# Editing a minibinder against TraF

The target is the conjugal transfer protein TraF from Alphaproteobacteria.

Target sequence: MYPISLMLCLLATPVQASEQLGLIFVYRSDCAASRAFSSSLKAVADQYRMDVLPVSLDDRRFAEWPGTIQDHGQAQTLGIERVPFLALFDQTTGALAPITSRYLPPAHLERRIAAAIEAHHEQ

Starting binder: QDIFERISREAYRKARRKLPGGGGGRGSWRELFLEAFAHMDEETRELLREYWREFRAREDRDEEFLTEEEVAEAAEREERRRRRRQ

Folding the sequences together gives this model.
């Protein structure tokens, strides 16, 4: 017999934490650095249950990011030129905090994402 | 407080005021992002150019970054791993 409070605990798991924080991932599909970064990013974002808004600077997209939008000038407006680019994004306030504009090895990427999340919570 | 963060918050806040219902539907943050950064005045763009110059300079001094050749090798290894998992 499972009490209602047990069901509420399952509903309160990290899903709510991921709804506020997301990641903006800007890439070019013909960029080797972006390709190598993409797989590691997907694994880490899944681990933290974070939404990713993938933005492509060219006409193509990586298969693992089917929701990729084509840049309509937003990256240019923000001055983002070097890829892969990653920033933490607060979906409530719109705060962007850059994490990297260069490839990071998987372990380094995870450390930087975790540090960005922690810094955000310390605000 | 980071100037990029402040600029993005202000642009997002303005976009939220312009969109119906404050852009509060499913997928709304994508719509807000697109609206917030569709345009930006030249003074703000100049601040961002200087910001990114400094940010990139700091990254370029960081010894943990790989060369382009090392990145290409990493990409090939990751592609092989992905094929094996399928």
């Amino acid at each position: 017999m499972y009490p209602i409070s047990l069901m509420l605990c399952l509903l309160a798991t990290p899903v709510q934490a991921s709804e506020q924080l997301g990641l903006i991932f800007v890439y070019r599909s013909d960029c080797a650095a972006s390709r190598a970064f993409s797989s590691s990013l997907k694994a880490v974002a899944d681990q933290y249950r974070m939404d990713v808004l993938p933005v492509s600077l060219d006409d193509r997209r990586f298969a693992e990011w089917p929701g990729t939008i084509q840049d309509h000038g937003q990256a240019q407006t923000l001055g983002i030129e070097r890829v892969p680019f990653l920033a933490l994004f607060d979906q409530t306030t719109g705060a962007l905090a850059p994490i990297t504009s260069r490839y990071l090895p998987p372990a380094h990427l995870e450390r930087r994402i975790a540090a960005a999340i922690e810094a955000h919570h310390e605000q | 407080q980071d100037i990029f963060e402040r600029i993005s918050r202000e642009a997002y806040r303005k976009a939220r005021r312009k969109l119906p219902g404050g852009g509060g539907g499913r997928g709304s943050w994508r719509e807000l992002f697109l609206e917030a950064f569709a345009h930006m005045d030249e003074e703000t763009r100049e601040l961002l150019r200087e910001y990114w110059r400094e940010f990139r300079a700091r990254e370029d001094r960081d010894e943990e970054f790989l060369t382009e050749e090392e990145v290409a090798e990493a990409a090939e290894r990751e592609e092989r791993r992905r094929r094996r998992r399928q």

All structures here are computed, and each effect on binding is a model's judgment of the predicted interface rather than a measurement.

## V71P and R82E

Together, V71P and R82E in binder helix 4 are predicted to be harmless. Proline keeps valine's packing against target Ala33 and Tyr103. Binder residue 82 loses its hydrogen bond to target Ser39 and salt bridge with target Glu64, but no longer sets a positive charge beside target Arg35, so the effects may cancel. The starting design remains the current lead.

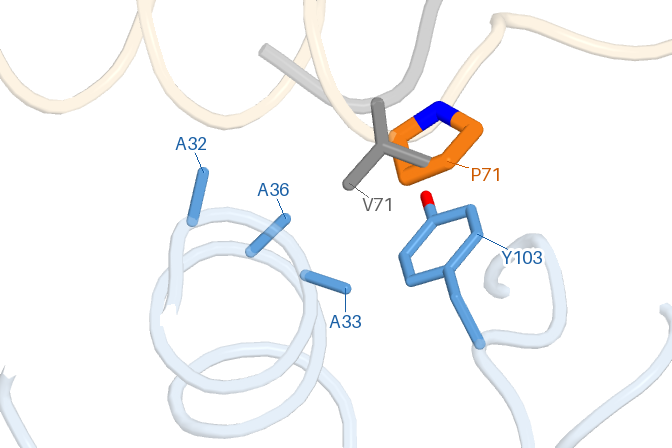
V71P near target Ala33 and Tyr103, with the old side chain gray, the new one orange and target residues blue. Dashes in these pictures mark polar contacts in a single prediction; the text follows the consensus of the predictions, so the two can differ.

## F37M

F37M, in helix 2, is predicted to be harmful and is dropped. Phenylalanine lies against target Gln74, Leu78 and Leu96, and its backbone hydrogen-bonds to target Thr77. Methionine retains only Leu78, suggesting that a slender, flexible chain fills this space poorly.

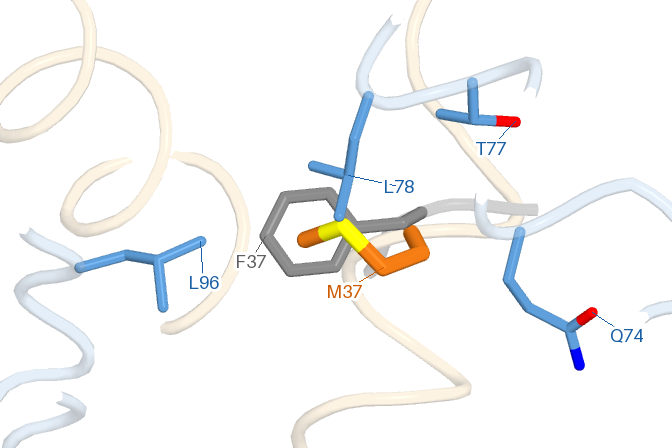
F37M among target Gln74, Thr77, Leu78 and Leu96.

## R9Q and E78L

The mutant carrying R9Q and E78L is about as likely to bind as the current lead, by the model, and is not kept. In helix 1, glutamine rests on target Thr93 and Ala95 as arginine does, so the charge seems unnecessary. In helix 4, leucine gives up glutamate's contact with target Ser39 at no evident net cost.

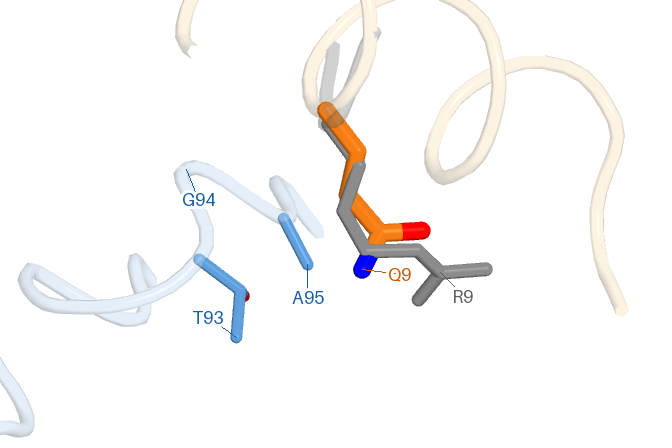
R9Q beside target Thr93 and Ala95.

## V71A

Shortening this helix 4 residue with V71A is predicted to be harmless. Alanine no longer reaches target Ala33 but still meets target Tyr103, which appears to suffice. The current lead is unchanged.

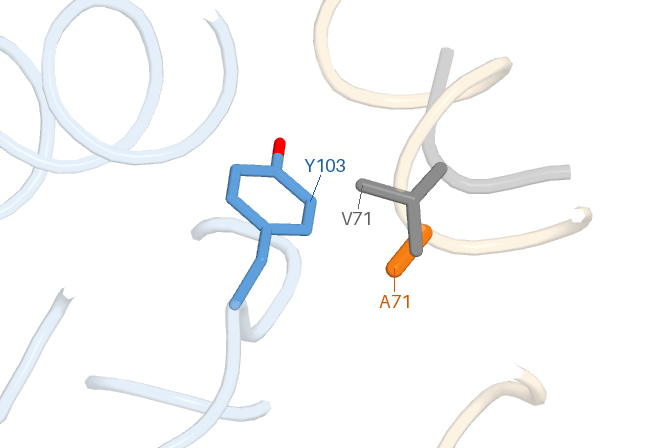
V71A beside target Tyr103, with the old binder laid onto the new pose.

## L66F

L66F, in the loop before helix 4, makes no predicted difference and is left out. Leucine contacts target Tyr103 and Pro105, whereas phenylalanine contacts only Pro105. The larger ring finds no additional surface to cover.

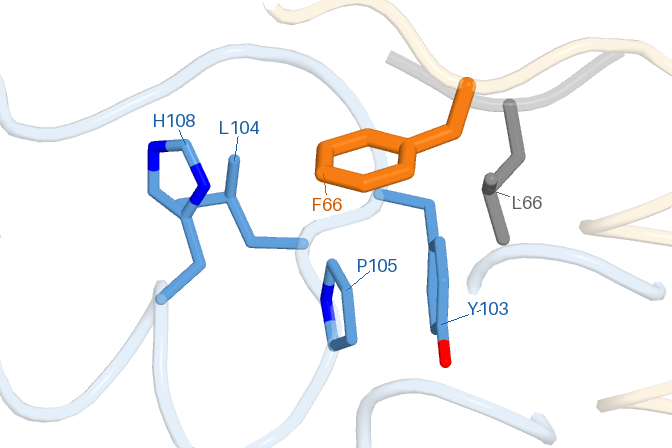
L66F near target Tyr103 and Pro105.

## E64N and A75V

The combination of E64N and A75V is predicted to be helpful, and this mutant becomes the current lead. In helix 4, Ala75 only grazes target Ala32 and Ala36, while valine settles against both and against Ala33. Those small target side chains plausibly leave room for extra nonpolar bulk.

In the preceding loop, Asn64 gives up glutamate's hydrogen bond to target His108 and salt bridge with target Arg111. The added packing is the more obvious explanation for the gain, but neither edit is tested alone.

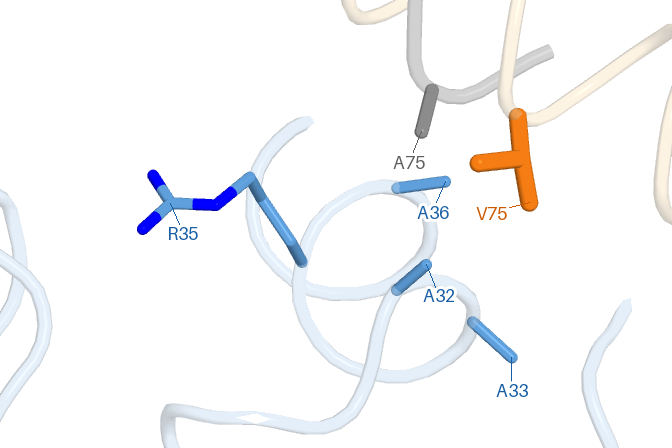
A75V beside target Ala32, Ala33 and Ala36.

## E5A

The model rates E5A, in helix 1, as harmless. Glutamate leans on target Ala95, while alanine only brushes Ala95 and Leu96, so this contact probably contributes little. The current lead keeps Glu5.

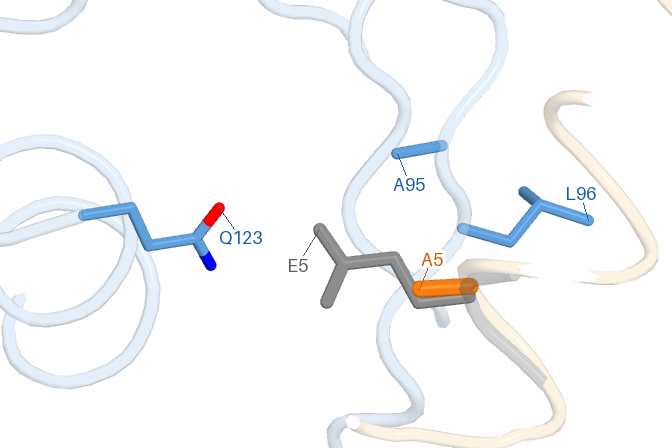
E5A near target Ala95, Leu96 and Gln123.

## R30S and F37V

With R30S and F37V in helix 2, the mutant is far less likely to bind, by the model, and is discarded. Ser30 still meets target Leu53 and adds Ile69, but loses arginine's hydrogen bond to the target Gly67 backbone. Val37 contacts target Gln74, Thr77 and Leu78, yet loses Leu96 and the backbone hydrogen bond to Thr77. Valine's small size and poor helix propensity may matter, although either edit could be responsible.

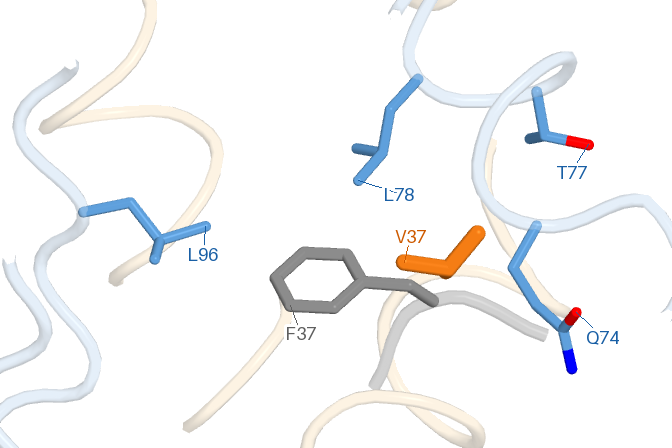
F37V among target Gln74, Thr77, Leu78 and Leu96.

## F37M and F55M

Pairing F37M with F55M is predicted to be harmful, so both phenylalanines stay. Met37 again holds only target Leu78, while Met55 in helix 3 preserves the packing on target Pro98 and Thr100. Since F37M is unfavorable alone in the starting design, it is the likelier cause.

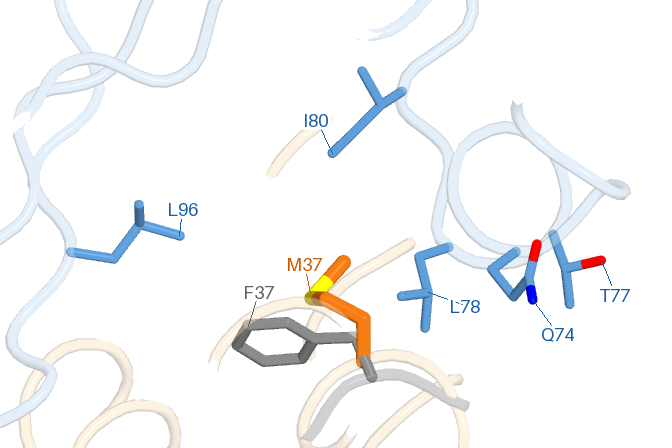
F37M near target Gln74, Leu78, Ile80 and Leu96.

## A74V

A74V, in helix 4, is predicted to be neutral and is not adopted. Both alanine and valine rest on target Tyr103. Unlike valine at neighboring binder position 75, this larger side chain reaches no new partner.

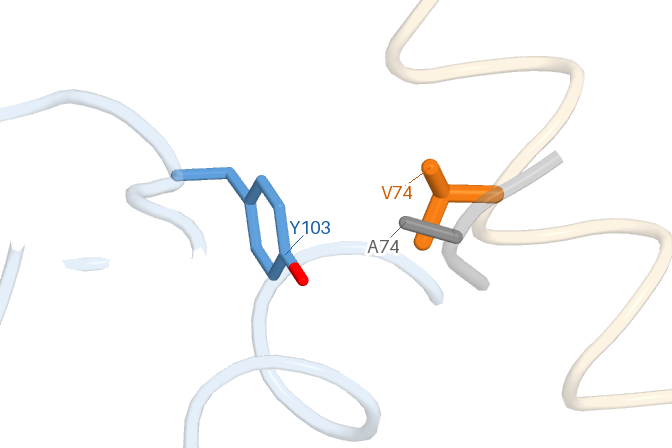
A74V against target Tyr103.

## R26Y and E78P

R26Y and E78P together make binding less likely, by the model, and neither is retained. Tyrosine removes the salt bridge from the binder's first loop to target Asp51. Pro78 loses glutamate's packing on target Ala36 and hydrogen bond to Ser39. Proline also lacks the backbone NH that a helix needs and may distort helix 4. These effects cannot be separated here.

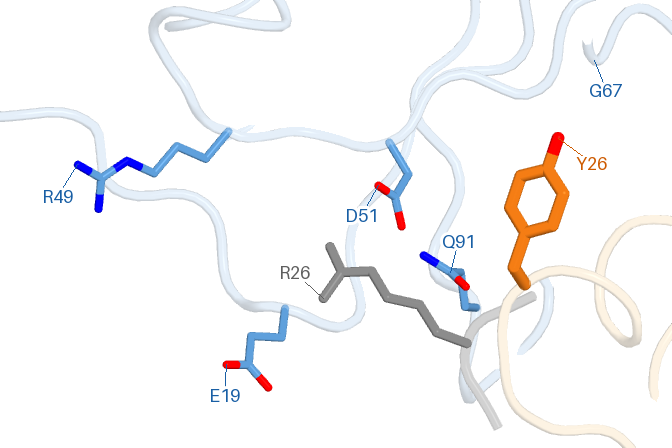
R26Y near target Asp51, Gly67 and Gln91.

## E78R

Reversing a helix 4 charge with E78R is predicted to be harmful, and Glu78 stays. Arginine loses the packing on target Ala36, but hydrogen-bonds to its backbone and to target Ser39 and Ser40. Meanwhile, binder Ala74 leaves target Tyr103 and binder Arg82 leaves target Arg35. Similar losses accompany the proline mutant, suggesting that how the helix sits matters more than added hydrogen bonds.

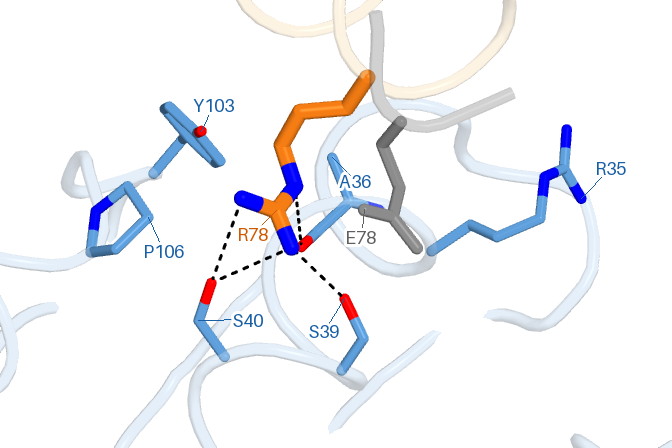
E78R near target Arg35, Ala36, Ser39 and Ser40.

## W52R

The W52R mutant is less likely to bind, by the model, and is set aside. From helix 3, tryptophan covers target Gly79, Ile80, Phe85 and Pro98 and hydrogen-bonds to the target Leu78 backbone. Arginine keeps only Gly79 and Phe85. Placing a charge against this nonpolar patch is probably costly.

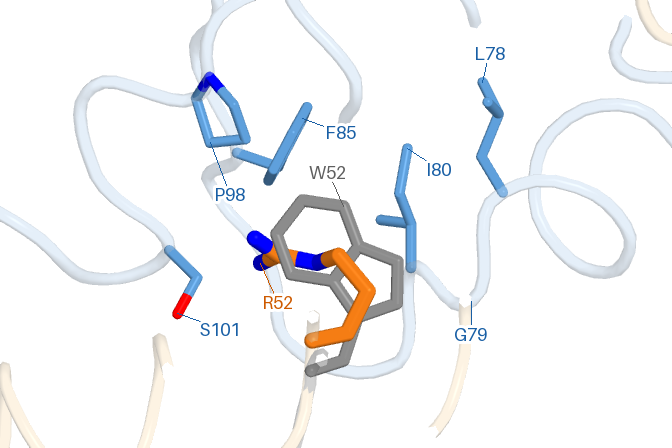
W52R near target Gly79, Ile80, Phe85 and Pro98.

## E59D

Although it preserves the charge, E59D in helix 3 is predicted to be harmful and is rejected. Glutamate forms a salt bridge with target Arg82 and hydrogen bonds with target Thr100 and Ser101, while its backbone bonds to target Arg102. Aspartate loses all of these and pairs with target Arg112 instead. Being a methylene shorter, it apparently cannot reach the original partners.

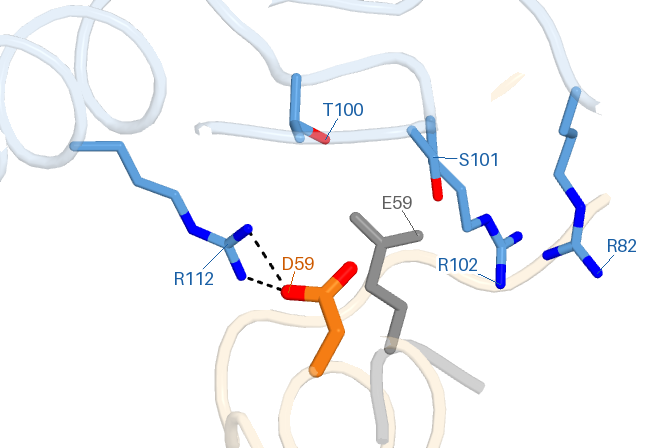
E59D among target Arg82, Thr100, Ser101, Arg102 and Arg112.

## W52M

W52M is predicted to be helpful, and the mutant takes over as the current lead. Like arginine, methionine loses target Ile80 and the hydrogen bond to target Leu78. However, it is uncharged and retains target Pro98 along with Gly79 and Phe85.

Nearby, binder Phe55 gains target Ile99, and binder Phe37 and Arg45 pack against target Thr77, though Phe37 leaves target Leu96. A slimmer nonpolar side chain may let helices 2 and 3 settle more comfortably.

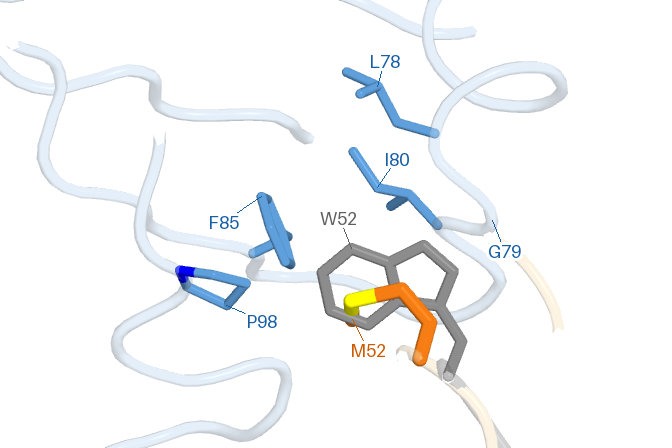
W52M near target Leu78, Gly79, Phe85 and Pro98.

## E5A with Met52 present

In this background, E5A is again predicted to be harmless. Binder Glu5 now hydrogen-bonds to target Gln123, while alanine makes only glancing contact with target Ala95 and Leu96. A bond to the target's last residue, which is probably mobile, seems worth little. The current lead stands.

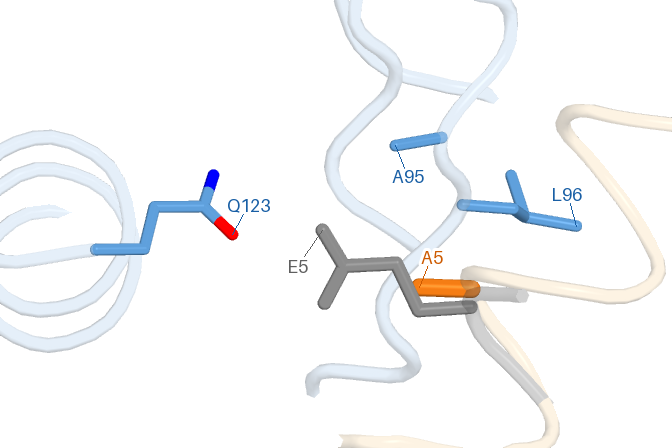
E5A near target Ala95, Leu96 and Gln123.

## W29I and R45I

Predicted binding is about the same with W29I and R45I, and the pair is not carried forward. In helix 2, Ile29 keeps target Leu53, Phe89 and Gln91 but lacks tryptophan's reach to Ile24, Asp51 and Val52. In helix 3, Ile45 meets target Thr77 as arginine does. Nonpolar coverage of the central contacts may be enough.

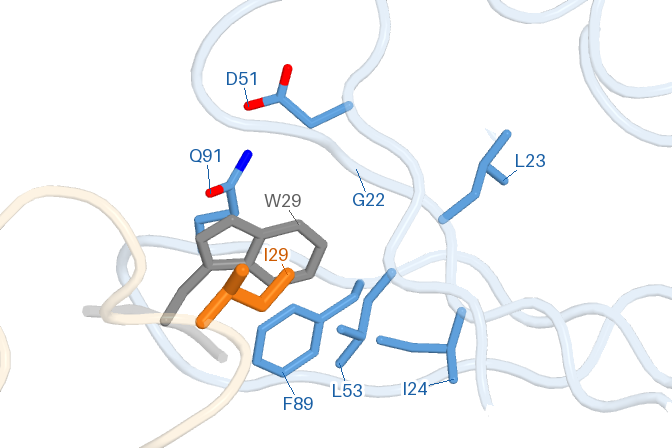
W29I near target Ile24, Asp51, Leu53, Phe89 and Gln91.

## F37L and L48M

The model finds F37L and L48M harmless together, leaving the current lead in place. Leu37 keeps the packing on target Gln74, Thr77 and Leu78, though not the backbone hydrogen bond. Met48, in helix 3, loosens leucine's hold on target Thr77 and Leu78.

Leucine may have enough breadth and reach to replace phenylalanine. Valine meets the same target residues in a much poorer mutant, however, so contacts alone do not explain the difference, and the accompanying edits also differ.

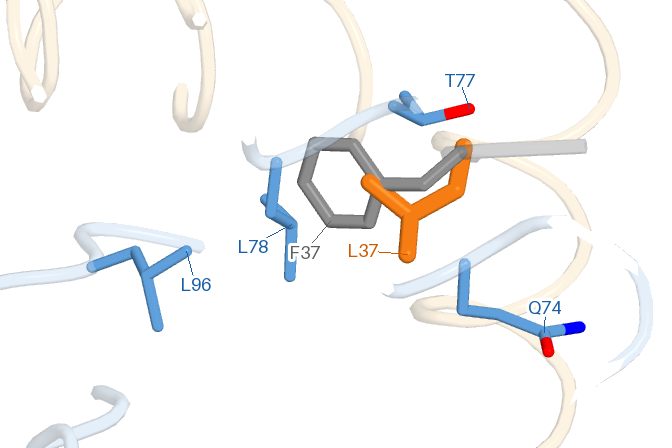
F37L among target Gln74, Thr77, Leu78 and Leu96.

## What TraF wants from a binder

The best design overall carries W52M, E64N and A75V. It has a confidently predicted interface and is more likely to bind than the starting design, by the model.

Final binder: QDIFERISREAYRKARRKLPGGGGGRGSWRELFLEAFAHMDEETRELLREYMREFRAREDRDENFLTEEEVAEAVEREERRRRRRQ

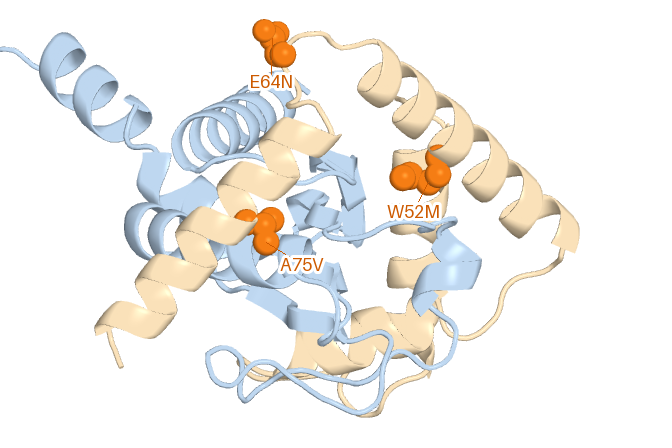
The final complex, with the target pale blue, the binder pale orange and side chains that differ from the start as orange spheres.

The predictions favor nonpolar packing around target Leu78, Phe85 and Pro98. Binder position 37 suits phenylalanine, with leucine tolerated in the pair tested, and position 52 prefers methionine to tryptophan. Binder Phe4, Tyr12 and Phe33 extend this surface toward target Leu96 and Phe89, but their importance is untested.

Among polar contacts, the model favors glutamate at binder position 59, long enough to link target Arg82, Thr100 and Ser101. Valine at binder position 75, over target Ala32 and Ala33, is favored in combination with binder Asn64. Binder positions 5, 9, 66, 71 and 74 accept the replacements tried without predicted gain.

The predictions argue against methionine at binder position 37, arginine at 52 or 78, and aspartate at 59, as well as the pairs R30S with F37V and R26Y with E78P.